A minibinder against a UPF0033 domain-containing protein

The starting design is a helical minibinder of 89 residues that rests its fourth and fifth helices against a UPF0033 domain-containing protein from Acetobacteraceae. Every complex described here is a computed model, and every outcome is a prediction drawn from such models.

Target sequence: MNDALMPEQHNGTSATALDITAEKCPMTFVRTRLALDVLAPGGLLAVRLMGEEPHRNVSRSARALGHSIVADTPQPDGSVVLTIRKKEASPTPA

Starting binder sequence: SEFAAKLDKFIKEKGAKTPEETLDAIEEFLAQNGLGEKYKELVDEVRKVGDPNLVDIFKEFVADLEEQNMDKAIPDMIKVVKELNEANQ

The two are predicted to dock like this:
């Protein structure tokens, strides 16, 4: 029963949504990385988070894995939505 | 952070190449820093899954110790790891 994720539109590719505003580090980046793990290569994850520490840690973790931050959108309630593009798959090992 | 750098250096010096070797190195590092008992159950749960991505996530979890509330974070992480194991069944 994993229907808590909301799709979010992003230029013709459906973005998976993750809300971690109630989480504190390290669980913020943990949940983000797990969501990225199940995402298709090139896919989009929209992460809603609260606070400078989660923002920094999630951003750092995503970039360290080779993903990119394609949007960083402040929200009226003080949260931020980070849109992360999962890196393209490496070629199948040959 | 200094703790993260020490962990990374420790893993490299152990020559850990596989996920299990990496997890063993992390476990040893925690023991040397007085945290072995506190993390024991979590290490065991991570080992059960055996997923390289989860080991790497656990490494970063440990690396952020200076920024985390261990009393809440460790049980939360155990719950997440158990949920992953259930999702794989």
């Amino acid at each position: 029963m994993n229907d808590a994720l909301m799709p979010e539109q992003h230029n013709g590719t459906s973005a998976t949504a993750l809300d971690i505003t109630a989480e504190k580090c390290p669980m913020t980046f943990v949940r983000t990385r797990l969501a990225l793990d199940v995402l298709a290569p090139g896919g989009l994850l929209a992460v809603r988070l609260m606070g400078e520490e989660p923002h920094r840690n999630v951003s750092r973790s995503a970039r360290a894995l080779g993903h990119s931050i394609v949007a960083d959108t402040p929200q009226p309630d003080g949260s931020v939505v980070l849109t992360i593009r999962k890196k393209e798959a490496s070629p199948t090992p040959a | 952070s200094e703790f993260a750098a020490k962990l990374d250096k420790f893993i490299k010096e152990k020559g850990a190449k596989t996920p299990e070797e990496t997890l063993d190195a992390i476990e040893e590092f925690l023991a040397q820093n007085g945290l072995g008992e506190k993390y024991k159950e979590l290490v065991d749960e991570v080992r059960k899954v055996g997923d390289p991505n989860l080991v790497d996530i656990f490494k970063e979890f440990v690396a952020d110790l200076e920024e985390q509330n261990m009393d809440k974070a460790i049980p939360d992480m155990i719950k997440v790891v158990k949920e992953l194991n259930e999702a794989n069944q």

The target presents a nonpolar helical patch made of P26, M27, F29, V30 and L34, bordered by the charged R33 and D37. The binder covers it with I57, E60, F61 and Q68 from helix 4 and A73, D76, M77, V80 and L84 from helix 5. Binder D56 and E60 form salt bridges with target R33, and binder N53 hydrogen-bonds to target D37.

Trial 1 makes the binder replacements D56I + D76P, and predicted affinity is far lower. In the starting design, D56 pairs with target R33, while D76 lies against target M27, near E23. The variant cannot be placed reliably on the target. Isoleucine cannot keep the salt bridge, and proline tends to disrupt a helix, so either replacement could be responsible.

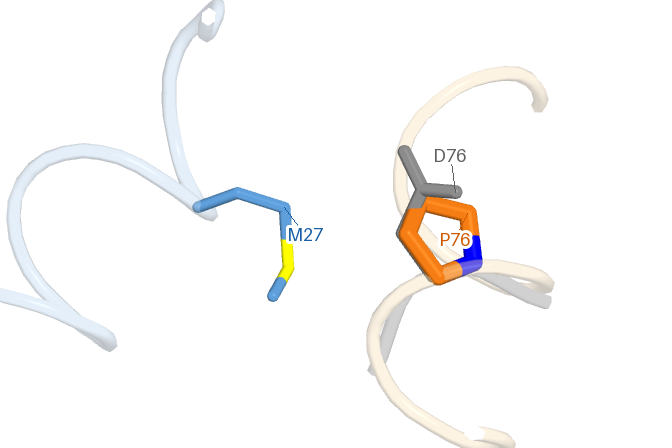
D76P near target M27, overlaid on the earlier design's pose, with the old side chain gray, the new one orange and target residues blue. Here and below, any dashes link polar atoms that lie close in one sampled model; the text goes by what most predictions agree on, which may be fewer bonds.

Trial 2, D51N, is predicted to strengthen binding. The aspartate, in a binder loop, holds its negative charge close to that of target D37. Asparagine is nearly the same size but neutral, and it donates a hydrogen bond to D37. Turning a repulsion into an attraction probably explains the gain, although binder D76 also ceases to sit near target E23. This variant becomes the running best.

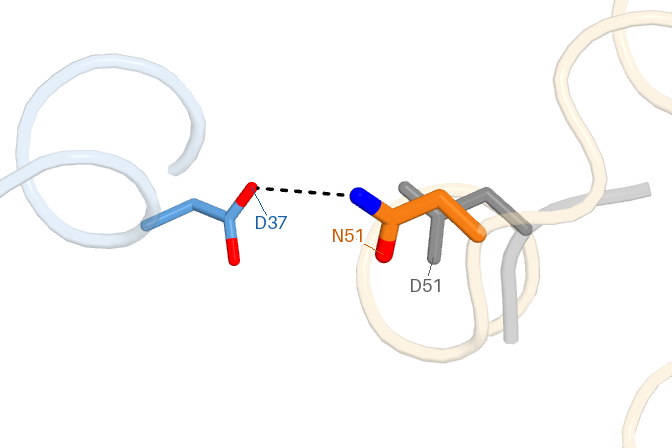
D51N beside target D37.

In trial 3, I57R + M77I ranks far worse than the running best. Binder I57 nestles among target V30, R33 and L34, and binder M77 covers target M27 and V30. No dependable complex emerges for the variant. Arginine would bring charge into this largely nonpolar center, and the shorter, branched isoleucine may not reach as methionine does.

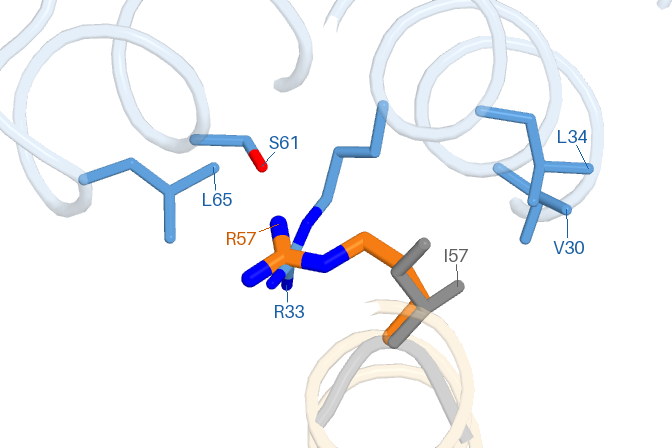
I57R overlaid on the earlier design's pose, with target residues including V30, R33 and L34.

Trial 4 introduces E60L + V80L, which is predicted to be very damaging. In the running best, E60 leans on target F29 and V80 on target M27. The placement of the variant is uncertain, so its contacts offer no explanation. Both leucines are nonpolar like these neighbors, which suggests that hydrophobic character alone is insufficient and that shape may matter too.

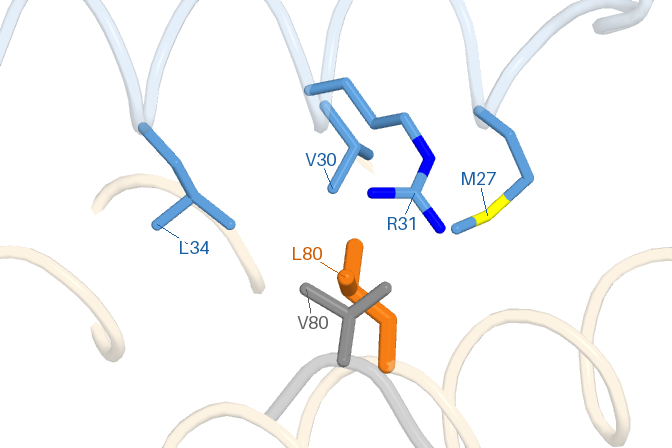
V80L with target M27, V30, R31 and L34.

With A73Y + D76I, in trial 5, predicted affinity is much lower. Both positions lie on helix 5, where A73 meets target P26 and D76 meets target M27. The model settles on no trustworthy arrangement for the variant. A tyrosine ring may be too large for the space alanine occupies, though its effect cannot be separated from the loss of the aspartate.

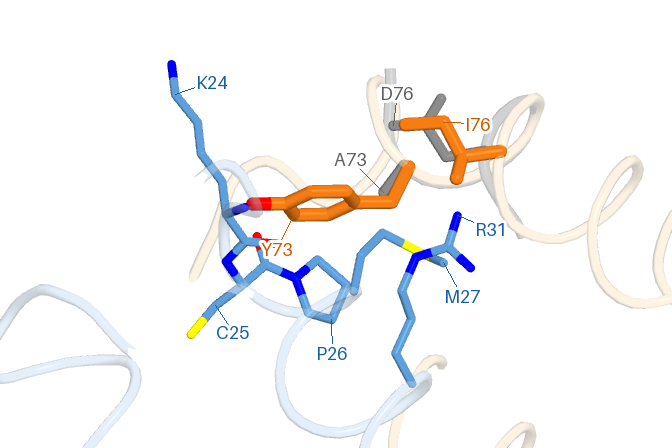
A73Y + D76I overlaid on the earlier design's pose, near target C25, P26 and M27.

Trial 6, N51D + L54T, is predicted to weaken binding. Before the change, N51 hydrogen-bonds to target D37 and L54, on helix 4, only grazes target L34. Afterward the binder's position is unresolved. Restoring a negative charge beside D37 plausibly undoes the gain of trial 2, and threonine, which suits helices less well than leucine, may add to the cost.

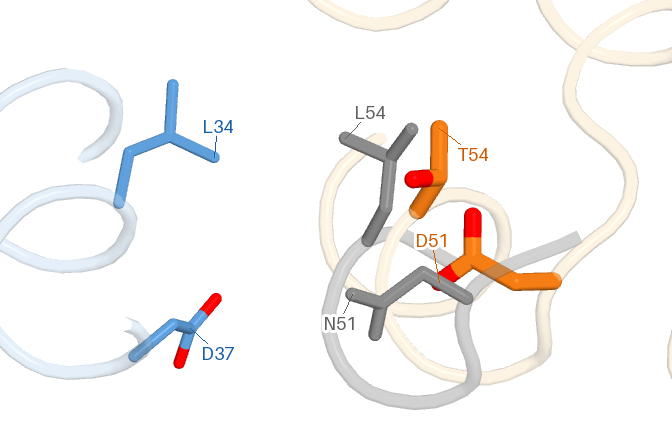
N51D + L54T with target L34 and D37.

Trial 7 makes the single replacement D76L and ranks far worse. Aspartate here rests against target M27, a seemingly suitable partner for leucine, yet the variant yields no reliable complex. The contacts do not explain this result. It does show that changing D76 alone can cause a large predicted loss, so this position may have contributed in trials 1 and 5.

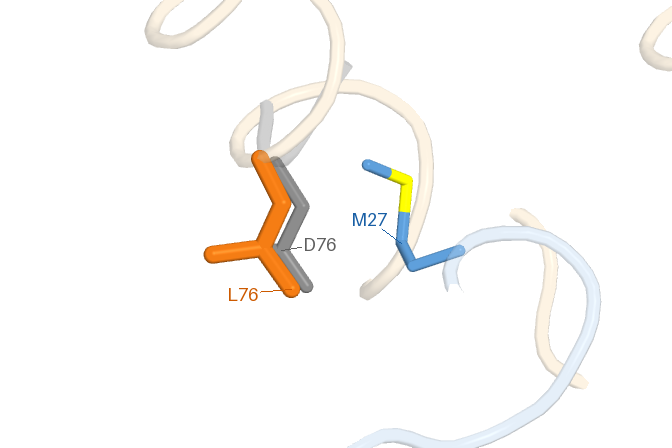
D76L overlaid on the earlier design's pose, beside target M27.

In trial 8, N51D + E60S is predicted to weaken binding greatly. The replacements remove the amide that bonds to target D37 and shorten the side chain lying against target F29. With no credible model of the new contacts, renewed repulsion and poorer cover of the aromatic ring are reasonable inferences, but their shares are unknown.

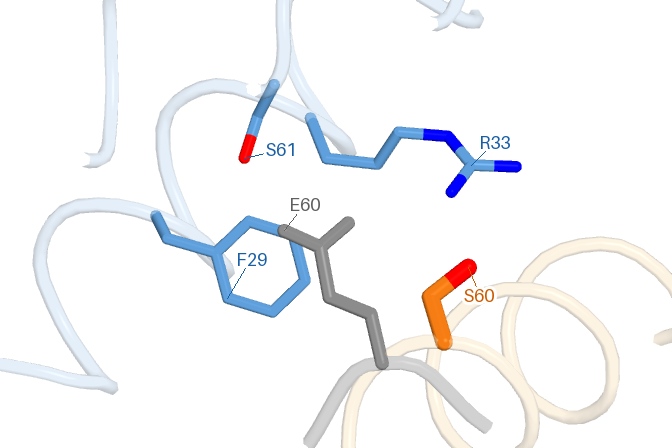
E60S with target F29, R33 and S61.

Trial 9 brings E60D + D64R, which is predicted to be tolerated, ranking about level with the running best. Both original helix 4 residues touch target F29. D60 gives up that contact and forms a salt bridge with target R33, while R64 stays against F29 and hydrogen-bonds to target N57. Binder Q68 also settles against target P26. The new polar contacts bring no net gain, perhaps because they only offset lost packing and the cost of shedding water. The running best is unchanged.

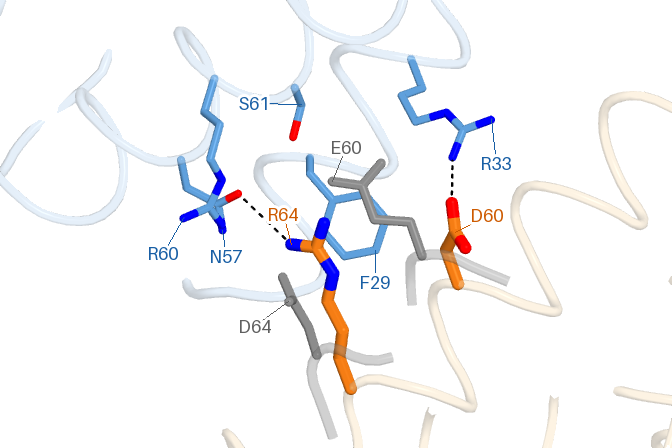
E60D + D64R with target residues including F29, R33 and N57.

For E27A + D64M, in trial 10, predicted affinity is higher. Binder position 27, on helix 2, has no lasting contact with the target in either form. At position 64, aspartate touches only target F29, whereas methionine spans both P26 and F29. A flexible nonpolar chain suits these two rings, making D64M the likelier source of the gain, although an indirect effect of E27A is not excluded. Both replacements are carried forward.

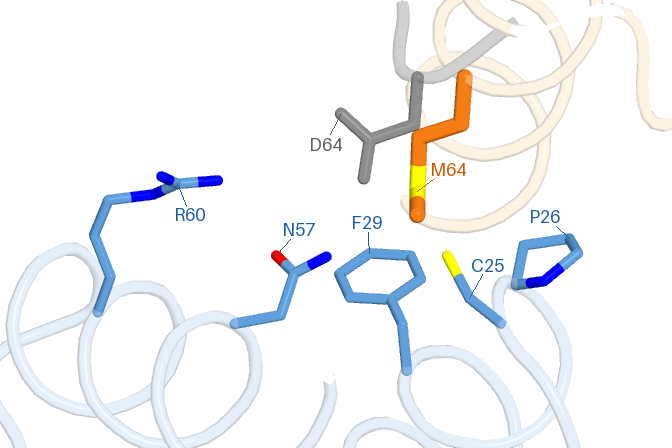
D64M with target residues including C25, P26 and F29.

Trial 11, E60Q + L65V, is predicted to be advantageous. Glutamine keeps the glutamate's contact with target F29, while the smaller valine, further along helix 4, only brushes target P26, against which leucine sits firmly. A neutral side chain of the same length may be more comfortable beside the aromatic ring, but the contacts show no clear cause and neither replacement is tested alone. The pair joins the running best.

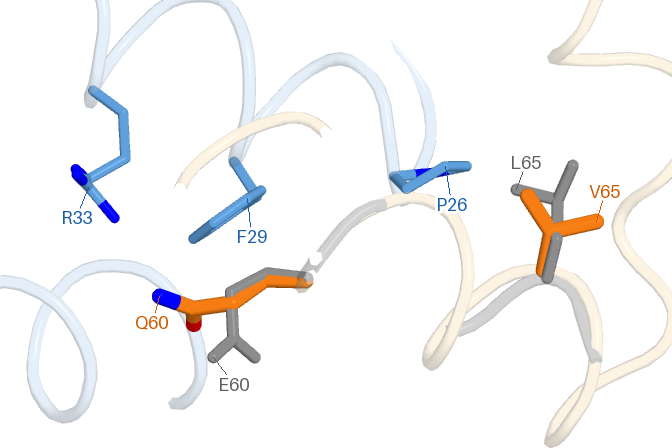
E60Q + L65V with target P26, F29 and R33.

In trial 12, D76V + M77G ranks far worse. These helix 5 neighbors both touch target M27, and M77 also reaches target V30. The variant has no well-defined position on the target. Glycine would leave a gap over the nonpolar patch and could loosen the helix, while valine alters a position already shown to be sensitive.

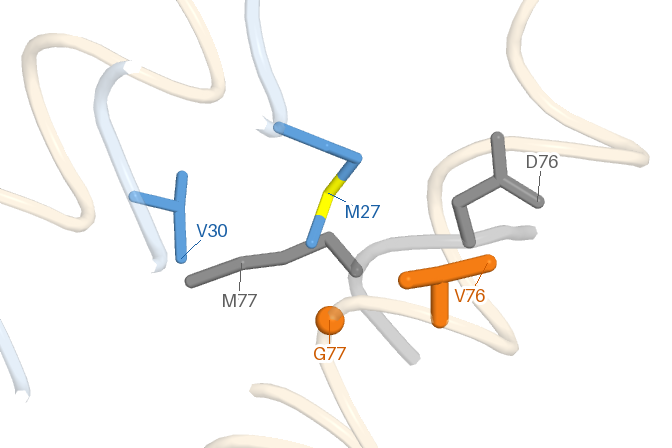
D76V + M77G with target M27 and V30.

Trial 13 combines F61L + M70I, and predicted affinity is far lower. Leucine retains the contact that F61 makes with target P26. In the binder loop between helices 4 and 5, M70 lies across target C25 and P26, but isoleucine reaches only P26. Binder A73 gains a contact with target M27, while N51 and N53 both lose their hydrogen bonds to target D37. This suggests that reshaping one end of the interface shifts the binder at the other.

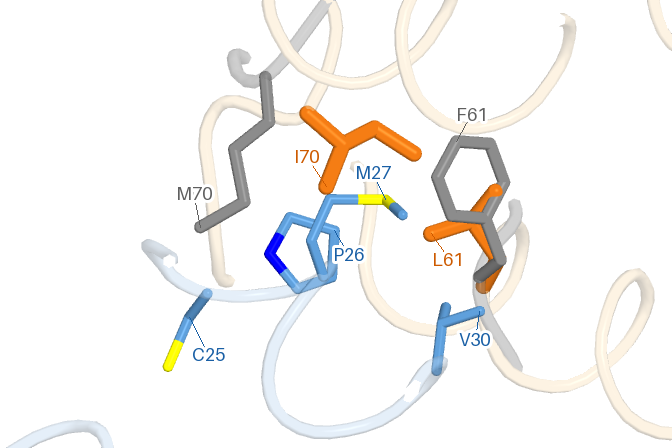
F61L + M70I with target C25, P26, M27 and V30.

Trial 14 takes M70I alone, which is predicted to be damaging. Where methionine covers target C25 and P26, isoleucine now makes no persistent contact. Binder V65 closes onto P26, binder A73 leaves it, and the hydrogen bonds to target D37 disappear again. Methionine's reach therefore seems to help seat the whole binder. The loss is smaller than in trial 13, implying that F61L adds a cost of its own there.

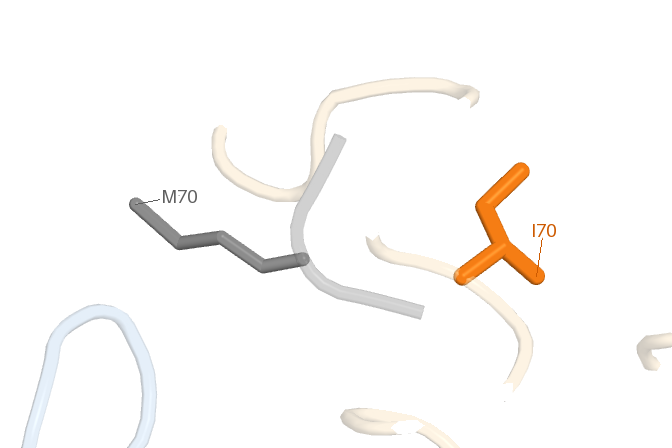
M70I, with the old binder overlaid on the new pose and no target residue near enough to be drawn.

In trial 15, I57R is predicted to weaken binding severely. Isoleucine fits against target V30, R33 and L34, and the arginine variant cannot be positioned with any certainty. A long, positive side chain is probably ill suited both to the nonpolar surface and to the like charge of R33. This replacement could by itself account for the outcome of trial 3, which leaves the effect of M77I unknown.

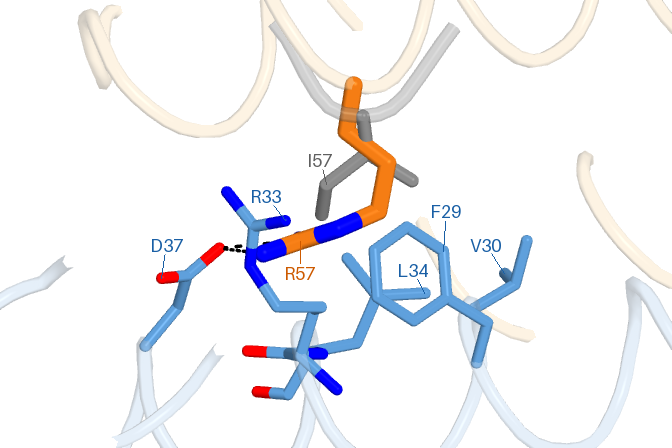
I57R with target F29, V30, R33, L34 and D37.

Trial 16, L54E + M70R, ranks much worse. Binder L54 lightly touches target L34 and M70 covers target C25 and P26, but neither charged successor holds a steady contact. Elsewhere, binder N51 loses its bond to target D37, I57 leaves target V30, and M64 leaves target P26. Charges at both ends of the nonpolar patch appear to unseat the binder, although the two effects are not separated.

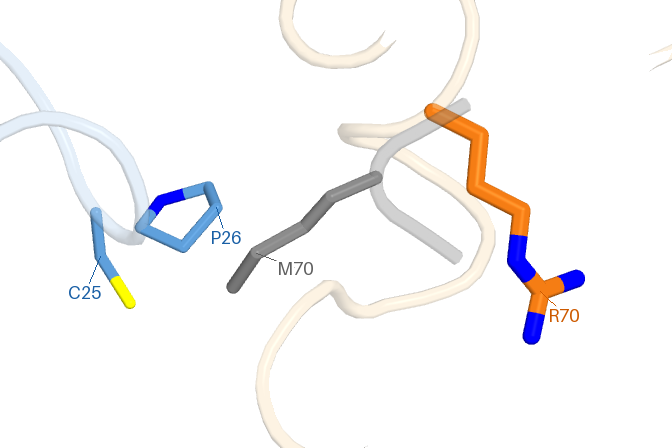
M70R with target C25 and P26.

The best design overall is that of trial 11, which carries E27A + D51N + E60Q + D64M + L65V. Its predicted affinity is far higher than that of the starting design, and its interface is modeled with confidence.

Final binder sequence: SEFAAKLDKFIKEKGAKTPEETLDAIAEFLAQNGLGEKYKELVDEVRKVGNPNLVDIFKQFVAMVEEQNMDKAIPDMIKVVKELNEANQ

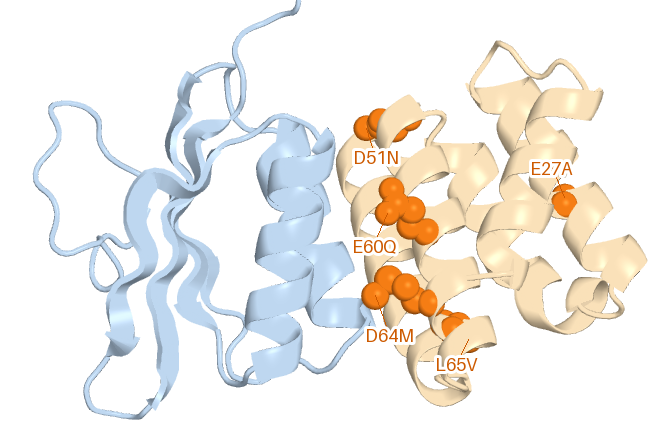
The whole final complex, with the target pale blue, the binder pale orange and the side chains that differ from the start as orange spheres.

The predictions favor a binder that covers the target's nonpolar patch with closely fitting side chains. At the center, binder I57 and M77 supply nonpolar bulk over target M27, V30 and L34, supported by V80 and L84. Around target C25, P26 and F29, the favored binder has long, flexible methionines at 64 and 70, an aromatic ring at 61, a small residue at 73 and a neutral glutamine at 60, though several of these preferences rest on paired replacements. At the polar border, it offers the amides of N51 and N53 to target D37 and the negative charge of D56 to target R33.

The predictions disfavor a negative charge facing target D37, arginine at binder position 57 and a shorter, branched side chain at 70. They also caution against adding hydrophobicity indiscriminately: every variant that replaces binder D76 with a nonpolar residue ranks far worse, so aspartate remains the favored choice there, even beside target M27.